# Designing a minibinder against an SRCR domain-containing protein

The target is an SRCR domain-containing protein from Actinomycetes, or possibly one domain of it.

Target sequence: MNESLPADVADVLAAVLNGDTLAHIALQRQVPHLSVRARCTCGCGTAYFQLDTGKVEAAPTGPGTVVAGEAQLVTEAGECPGEVLVFTQDGYLSWVEVCSWSDDLEVTLAAARHWLRTGS

Starting binder sequence: NRELEETLSFFEEVVEMFRKGKKITKTMKRALARISVLVEFAVNGALHLLPVIKRRLTKLRDLIKKKN

All structures and outcomes here are computed predictions, untested by experiment.

## Trial 1

Due to changing binder leucine 49 to glutamine, the predicted interaction is undermined. Leu49, in helix 3, rests against target Thr65 and Phe87, whereas glutamine finds no lasting partner, and binder Arg30 also leaves target Cys42. A polar amide probably suits this partly aromatic patch poorly. The starting design remains the template, the best design so far, on which each trial builds.

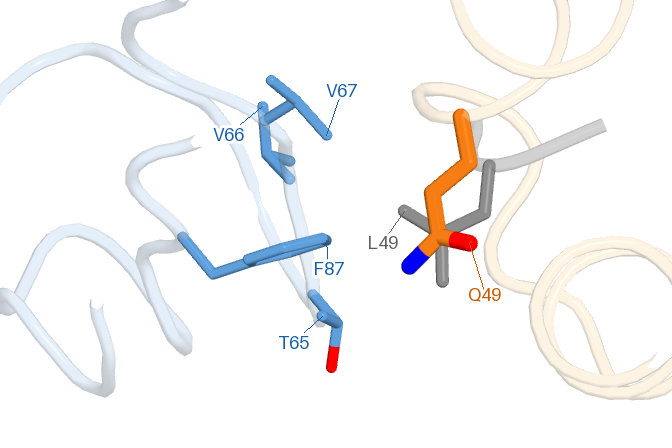
Binder leucine 49 to glutamine, with the old side chain in gray, the new one in orange, and target residues including Thr65 and Phe87 in blue. Here and below, any dashes link polar atoms that lie close in one sampled model; the text follows the consensus of the predictions, so the two can differ.

## Trial 2

With binder arginine 34 to glutamate and arginine 55 to serine, predicted binding comes out weaker than for the template. Arg34, in helix 2, forms a salt bridge with target Glu97, and Arg55, in helix 3, pairs with target Glu70 and Glu83. The variant cannot be placed reliably. Losing positive charge opposite these acids is a likely cause, and neither change is kept.

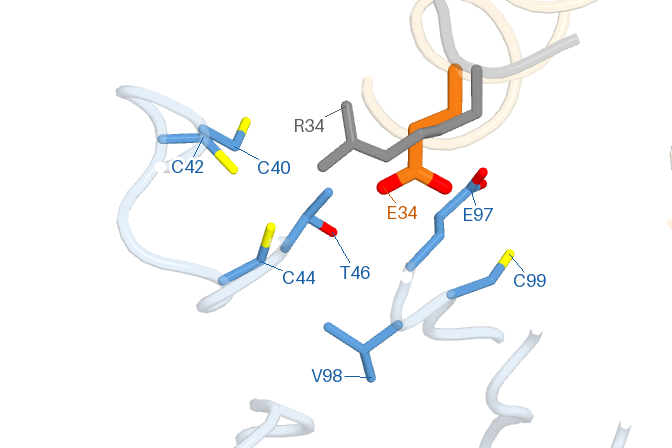
Binder arginine 34 to glutamate, near target Glu97, Val98 and Cys99.

## Trial 3

Now, when it comes to binder arginine 30 to glutamate and arginine 34 to lysine, predicted binding gets better. Position 30, in helix 2, keeps touching target Cys42. Lys34 still lies against target Glu97, but trades the salt bridge for contact with target Cys99 and a hydrogen bond to the target's Val98 backbone. That may explain the gain, though the changes are not tested separately. Both enter the template.

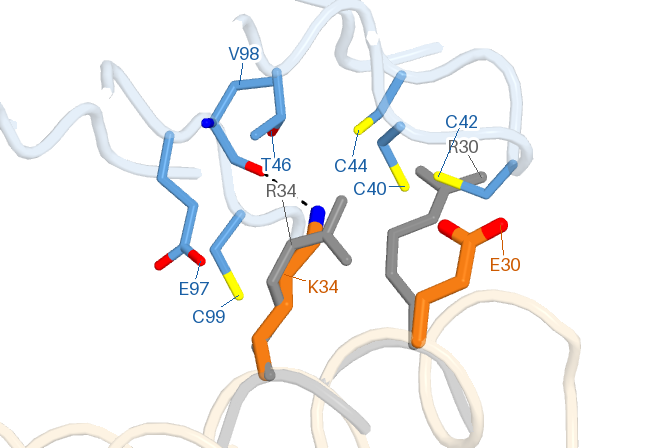
Binder arginine 34 to lysine and arginine 30 to glutamate, with target Cys42, Glu97, Val98 and Cys99.

## Trial 4

Due to binder glutamate 30 to leucine, alanine 31 to threonine, alanine 46 to isoleucine and arginine 56 to tyrosine, the modelled interaction is severely undermined. No dependable arrangement emerges. In the template, Arg56 of helix 3 forms salt bridges with target Glu83 and Glu97, which tyrosine cannot make. That loss is a plausible cause, but the other changes may contribute. All are dropped.

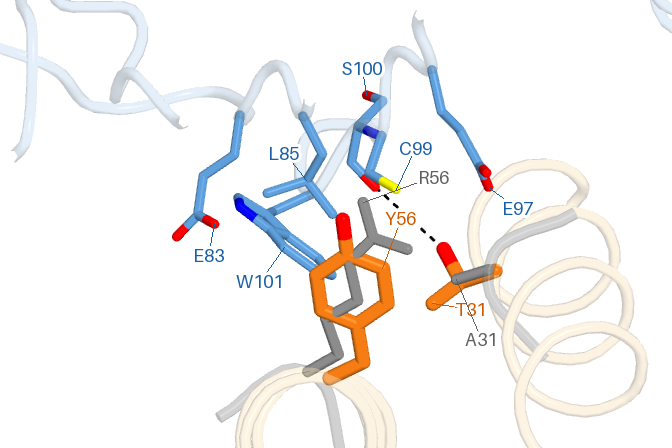
Binder arginine 56 to tyrosine and alanine 31 to threonine, with target Glu83, Glu97 and Trp101.

## Trial 5

With binder lysine 23 to isoleucine, computed binding comes out about equal to the template's. Neither side chain engages the target from this loop, which probably explains the tolerance. Binder His48 gains contact with target Thr65 to no evident benefit, and the template keeps Lys23.

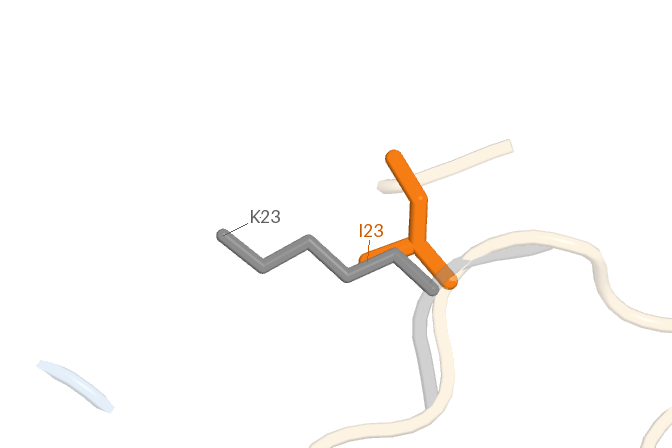
Binder lysine 23 to isoleucine, with no target residue near enough to draw.

## Trial 6

When it comes to binder arginine 56 to glutamate and lysine 67 to methionine, predicted binding gets much worse. Besides its salt bridges, Arg56 lies against target Leu85, Cys99 and Trp101, while binder Lys67 pairs with target Asp103. The variant's placement is uncertain, but an acid facing target Glu83 and Glu97 would probably be repelled. The template is unchanged.

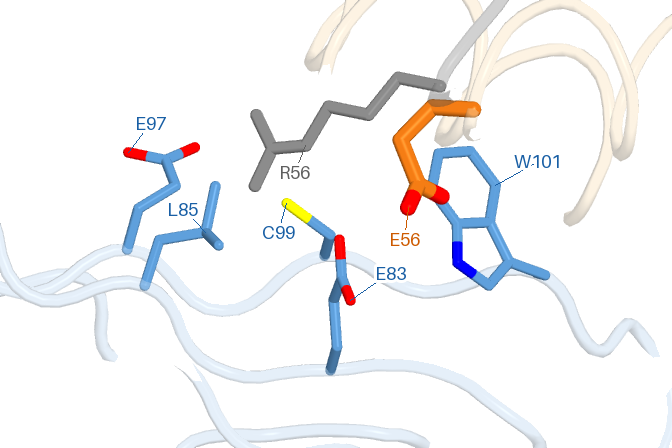
Binder arginine 56 to glutamate, among target Glu83, Leu85, Glu97 and Trp101.

## Trial 7

Due to binder lysine 34 to arginine, arginine 55 to histidine, arginine 56 to tryptophan and lysine 59 to tyrosine, the predicted interaction is badly undermined. The variant has no trustworthy docking position. Arg34 is tolerated in the starting design, so suspicion falls on helix 3, where rings replace the flexible, positive side chains that meet the target's glutamates and Trp101. Nothing is carried forward.

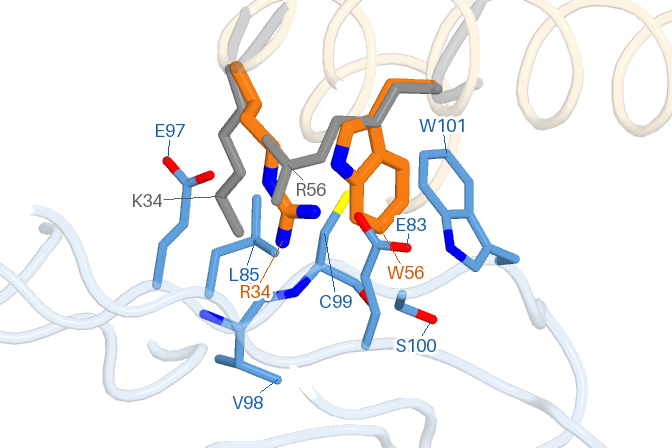
Binder arginine 56 to tryptophan and lysine 34 to arginine, overlaid on the template's pose beside target Glu83, Glu97 and Trp101.

## Trial 8

With binder threonine 27 to glycine and arginine 55 to proline, modelled binding comes out far weaker than for the template. Thr27, in helix 2, touches target Ser100 and Trp101 and hydrogen-bonds to target Asp103 and the Ser102 backbone. Both changed positions disengage, and binder Thr25 loses target Asp103, although binder Lys66 picks it up. Glycine and proline may also destabilize their helices. Both are discarded.

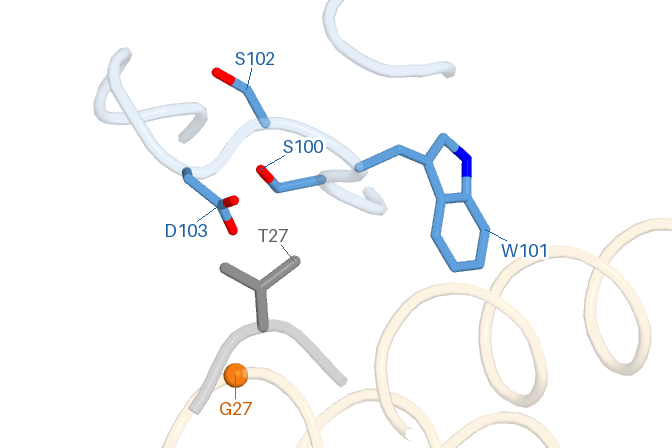
Binder threonine 27 to glycine, beside target Ser100 through Asp103.

## Trial 9

Now, when it comes to binder valine 52 to alanine, predicted binding gets worse. Val52, in helix 3, grazes target Val67 and Leu85, while alanine reaches only the former. The contacts are faint, but the smaller side chain may leave this hydrophobic patch underfilled. Val52 stays.

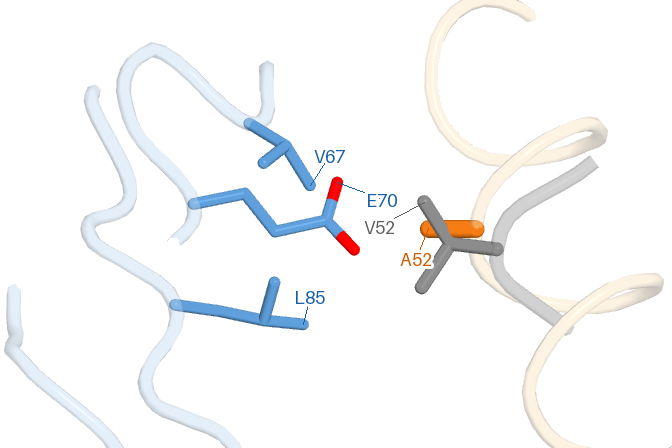
Binder valine 52 to alanine, with target Val67, Glu70 and Leu85.

## Trial 10

Due to binder threonine 27 to leucine, the computed interaction is undermined. Leucine keeps only the contact with target Ser100, losing the hydrogen bonds to target Ser102 and Asp103. As with glycine, binder Thr25 and Lys34 let go of target Asp103 and Cys99, respectively. This suggests that threonine's hydroxyl anchors the region in a way hydrophobic bulk cannot. The template retains Thr27.

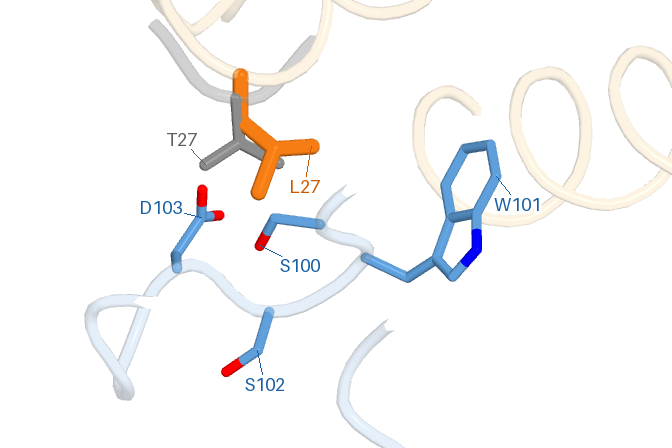
Binder threonine 27 to leucine, facing target Ser100 through Asp103.

## Trial 11

With binder alanine 46 to glutamate, predicted binding comes out stronger than for the template. Alanine, in the loop between helices 2 and 3, only brushes target Thr65. Glutamate settles against target Gly64 and Thr65 and hydrogen-bonds to the latter's backbone and side chain. This apparently outweighs binder Lys34 and Arg56 losing touch with target Cys99. Glu46 joins the template.

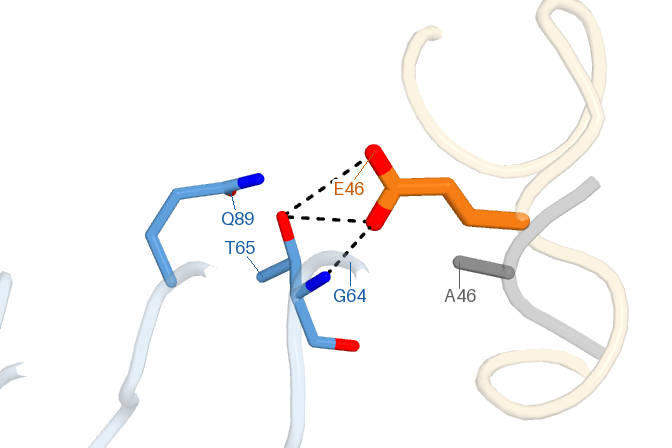
Binder alanine 46 to glutamate, with target Gly64, Thr65 and Gln89.

## Trial 12

When it comes to binder lysine 34 to leucine, modelled binding gets much worse. Lysine lies along target Glu97 and donates a hydrogen bond to the target's Val98 backbone; with leucine, the binder finds no convincing placement. The site probably needs a long, positive hydrogen-bond donor, a description that also fits the original arginine. Lys34 remains.

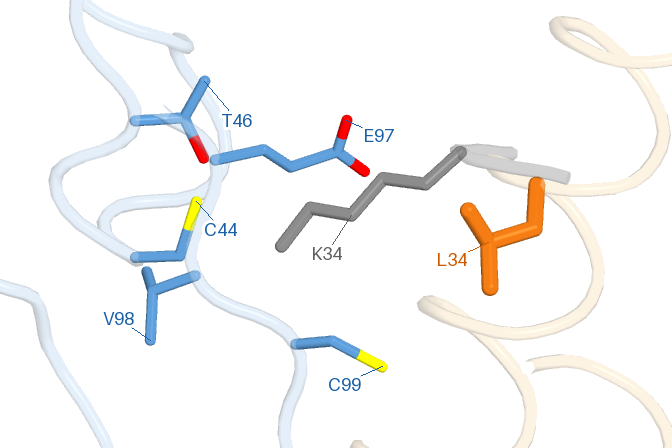
Binder lysine 34 to leucine, near target Glu97, Val98 and Cys99.

## Trial 13

After changing binder leucine 63 to valine, the predicted interaction is essentially undisturbed. Both side chains reach target Trp101 from late in helix 3, so a smaller hydrophobic residue seems sufficient. With nothing gained, the template keeps Leu63.

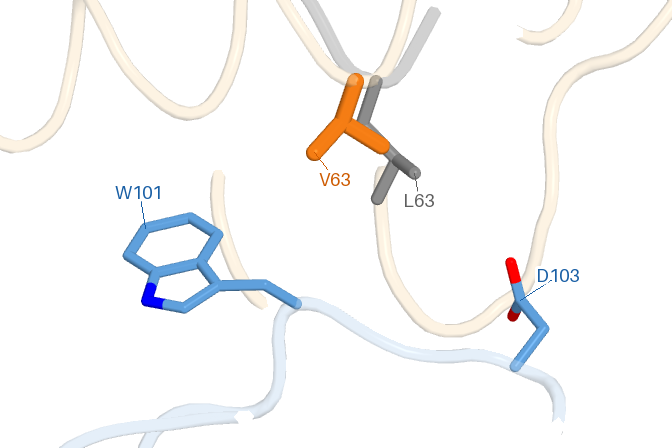
Binder leucine 63 to valine, with target Trp101 and Asp103.

## Trial 14

With binder alanine 31 to leucine, computed binding comes out stronger than for the template. Alanine, in helix 2, sits against target Trp101, whereas leucine skims target Cys99, Ser100 and Trp101. The benefit may be indirect: binder Thr27, Lys34 and Val52 gain packing with target Ser102, Cys99 and Leu85, respectively, although binder Arg56 leaves target Leu85 and Trp101. Leu31 is adopted.

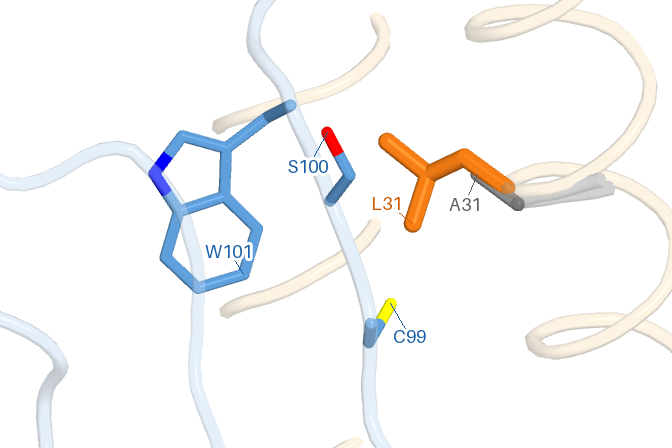
Binder alanine 31 to leucine, beside target Cys99, Ser100 and Trp101.

## Trial 15

Now, when it comes to binder threonine 25 to aspartate and leucine 49 to lysine, predicted binding gets far worse. Loop residue 25 loses its hydrogen bond to target Asp103, as does binder Thr27, plausibly because the aspartates repel. Lys49 gives up light contact with target Thr65 and Phe87 and forms a salt bridge with target Glu70. Neither this nor a new bridge from binder Lys66 to target Asp103 compensates, and both changes are dropped.

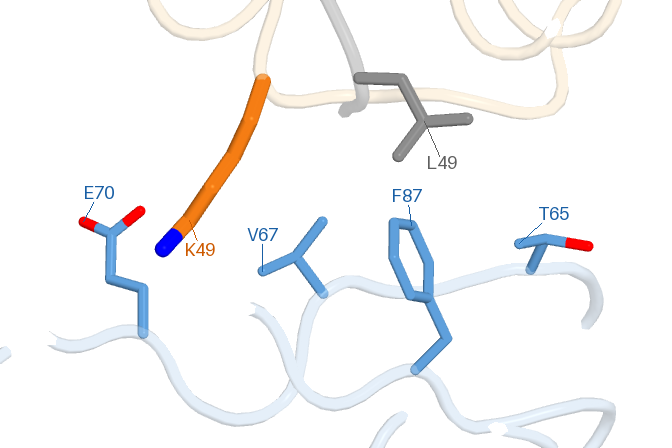
Binder leucine 49 to lysine, with target Thr65, Val67, Glu70 and Phe87.

## Trial 16

Due to binder glutamate 30 to aspartate and lysine 59 to isoleucine, the modelled interaction is undermined. The positions keep their respective target partners, Cys42 and Trp101, so their own contacts do not explain the result. Elsewhere, binder Thr27, Val52 and Lys67 lose some packing, while binder Lys26 gains a hydrogen bond to the target's Cys42 backbone. The template stands.

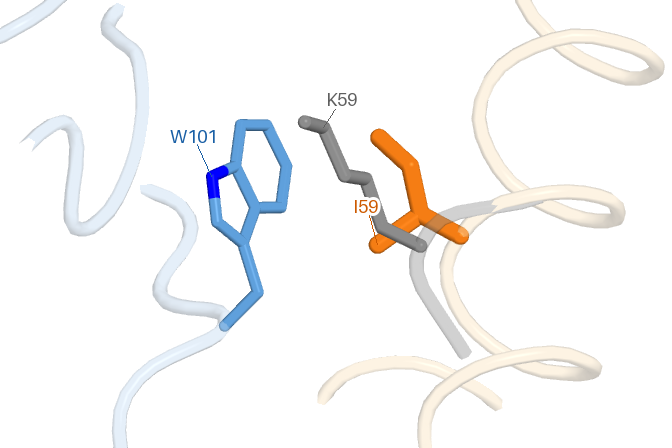
Binder lysine 59 to isoleucine, next to target Trp101.

## Trial 17

With binder phenylalanine 41 to leucine and histidine 48 to asparagine, predicted binding comes out stronger than for the template. Leu41, in helix 2, meets target Thr65 and Trp95 more lightly than phenylalanine does. In helix 3, Asn48 hydrogen-bonds to the target's Thr65 backbone, where histidine has no stable contact. That bond is a plausible reason, though either change could contribute. Both are kept.

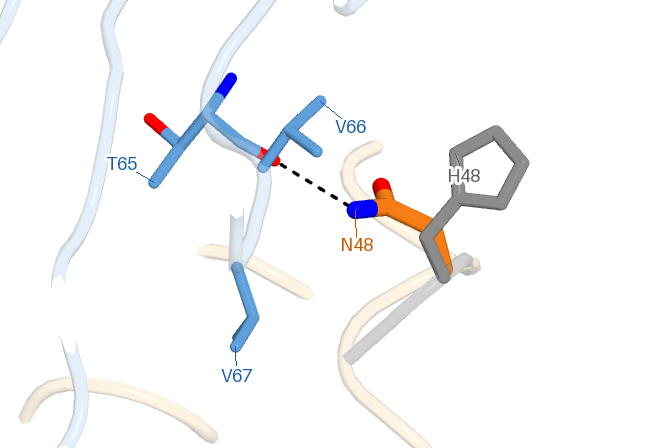
Binder histidine 48 to asparagine, alongside target Thr65, Val66 and Val67.

## Trial 18

When it comes to binder glutamate 12 to isoleucine, alanine 33 to serine, valine 37 to proline and glutamate 46 to aspartate, computed binding gets better. Position 12 in helix 1 and positions 33 and 37 in helix 2 have no lasting target contact before or after. Asp46 hydrogen-bonds to both backbone and side chain of target Thr65, where Glu46 by now bonds only to the backbone.

Binder Leu41 and Leu49 close in on target Thr65, and Leu49 on target Phe87, while binder Thr27 loses target Ser100 and binder Lys67 its salt bridge to target Asp103. The shorter acid may draw this end closer, but no change is isolated. All four enter the template.

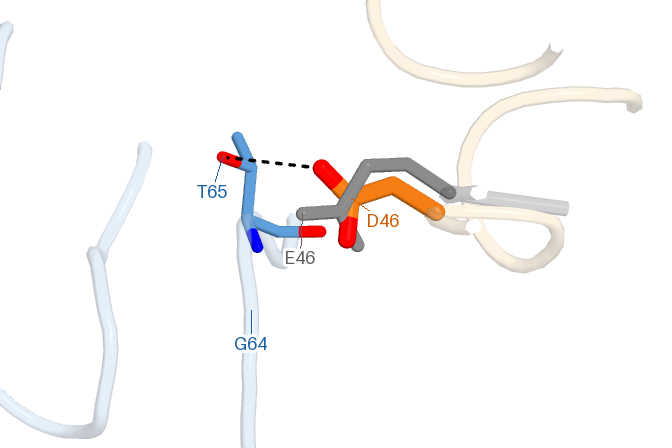
Binder glutamate 46 to aspartate, with target Gly64 and Thr65.

## Trial 19

Due to binder lysine 59 to glycine, the predicted interaction is undermined. Lysine lies against target Trp101, which glycine hardly reaches, and glycine may also loosen helix 3. Binder Thr27 regains target Ser100 without making up the difference. Lys59 stays.

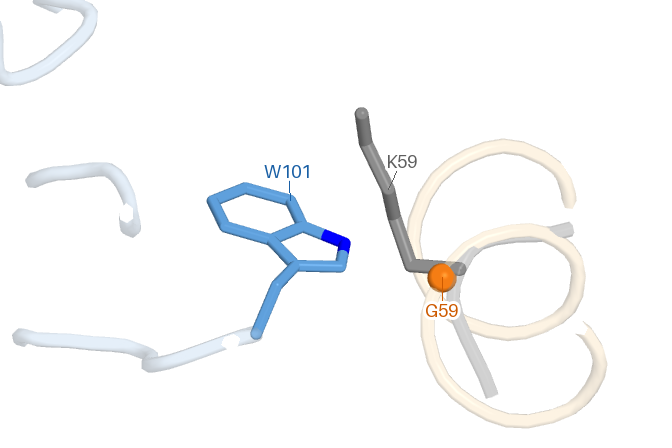
Binder lysine 59 to glycine, beside target Trp101.

## The resulting design and what the target wants

The best design is the template from trial 18, predicted to bind far better than the start, with a confidently modelled interface.

Final binder sequence: NRELEETLSFFIEVVEMFRKGKKITKTMKELLSKISPLVELAVNGDLNLLPVIKRRLTKLRDLIKKKN

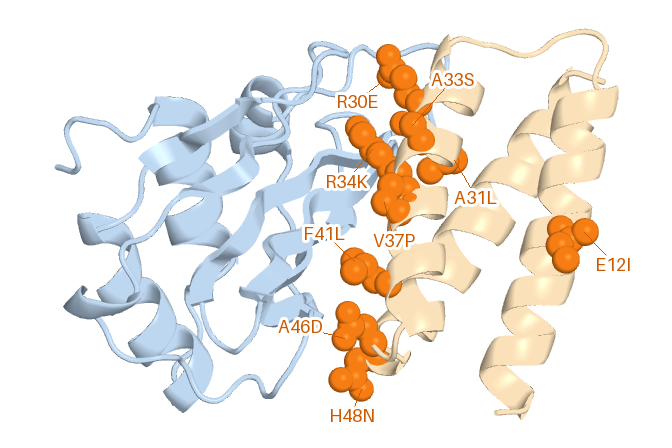
The whole final complex, with the target pale blue, the binder pale orange and side chains that differ from the start as orange spheres.

The predictions favor long, positive side chains at the center of the interface. Binder Lys34 reaches target Glu97 and the Val98 backbone, binder Arg55 pairs with target Glu83, and binder Arg56 bridges target Glu83 and Glu97. Of these, only position 34 is tested alone.

On either side, they favor hydrogen-bonding anchors: threonines at binder positions 25 and 27 for the target's Asp103 loop, and an acid at binder position 46 for target Thr65. Hydrophobic binder residues Leu38, Leu41, Leu49 and Val52 cover the target strands bearing Thr65, Leu85 and Phe87, while binder Lys59 and Leu63 lie against target Trp101. Leucine is preferred to alanine at binder position 31, and valine is tolerated at 63.

The predictions disfavor removing the central positive charges, replacing binder Thr27 with leucine or another residue lacking its hydroxyl, making binder position 49 polar, or trimming positions 52 and 59 to very small residues. New salt bridges alone do not assure better predicted binding when existing hydrogen bonds are lost along the way.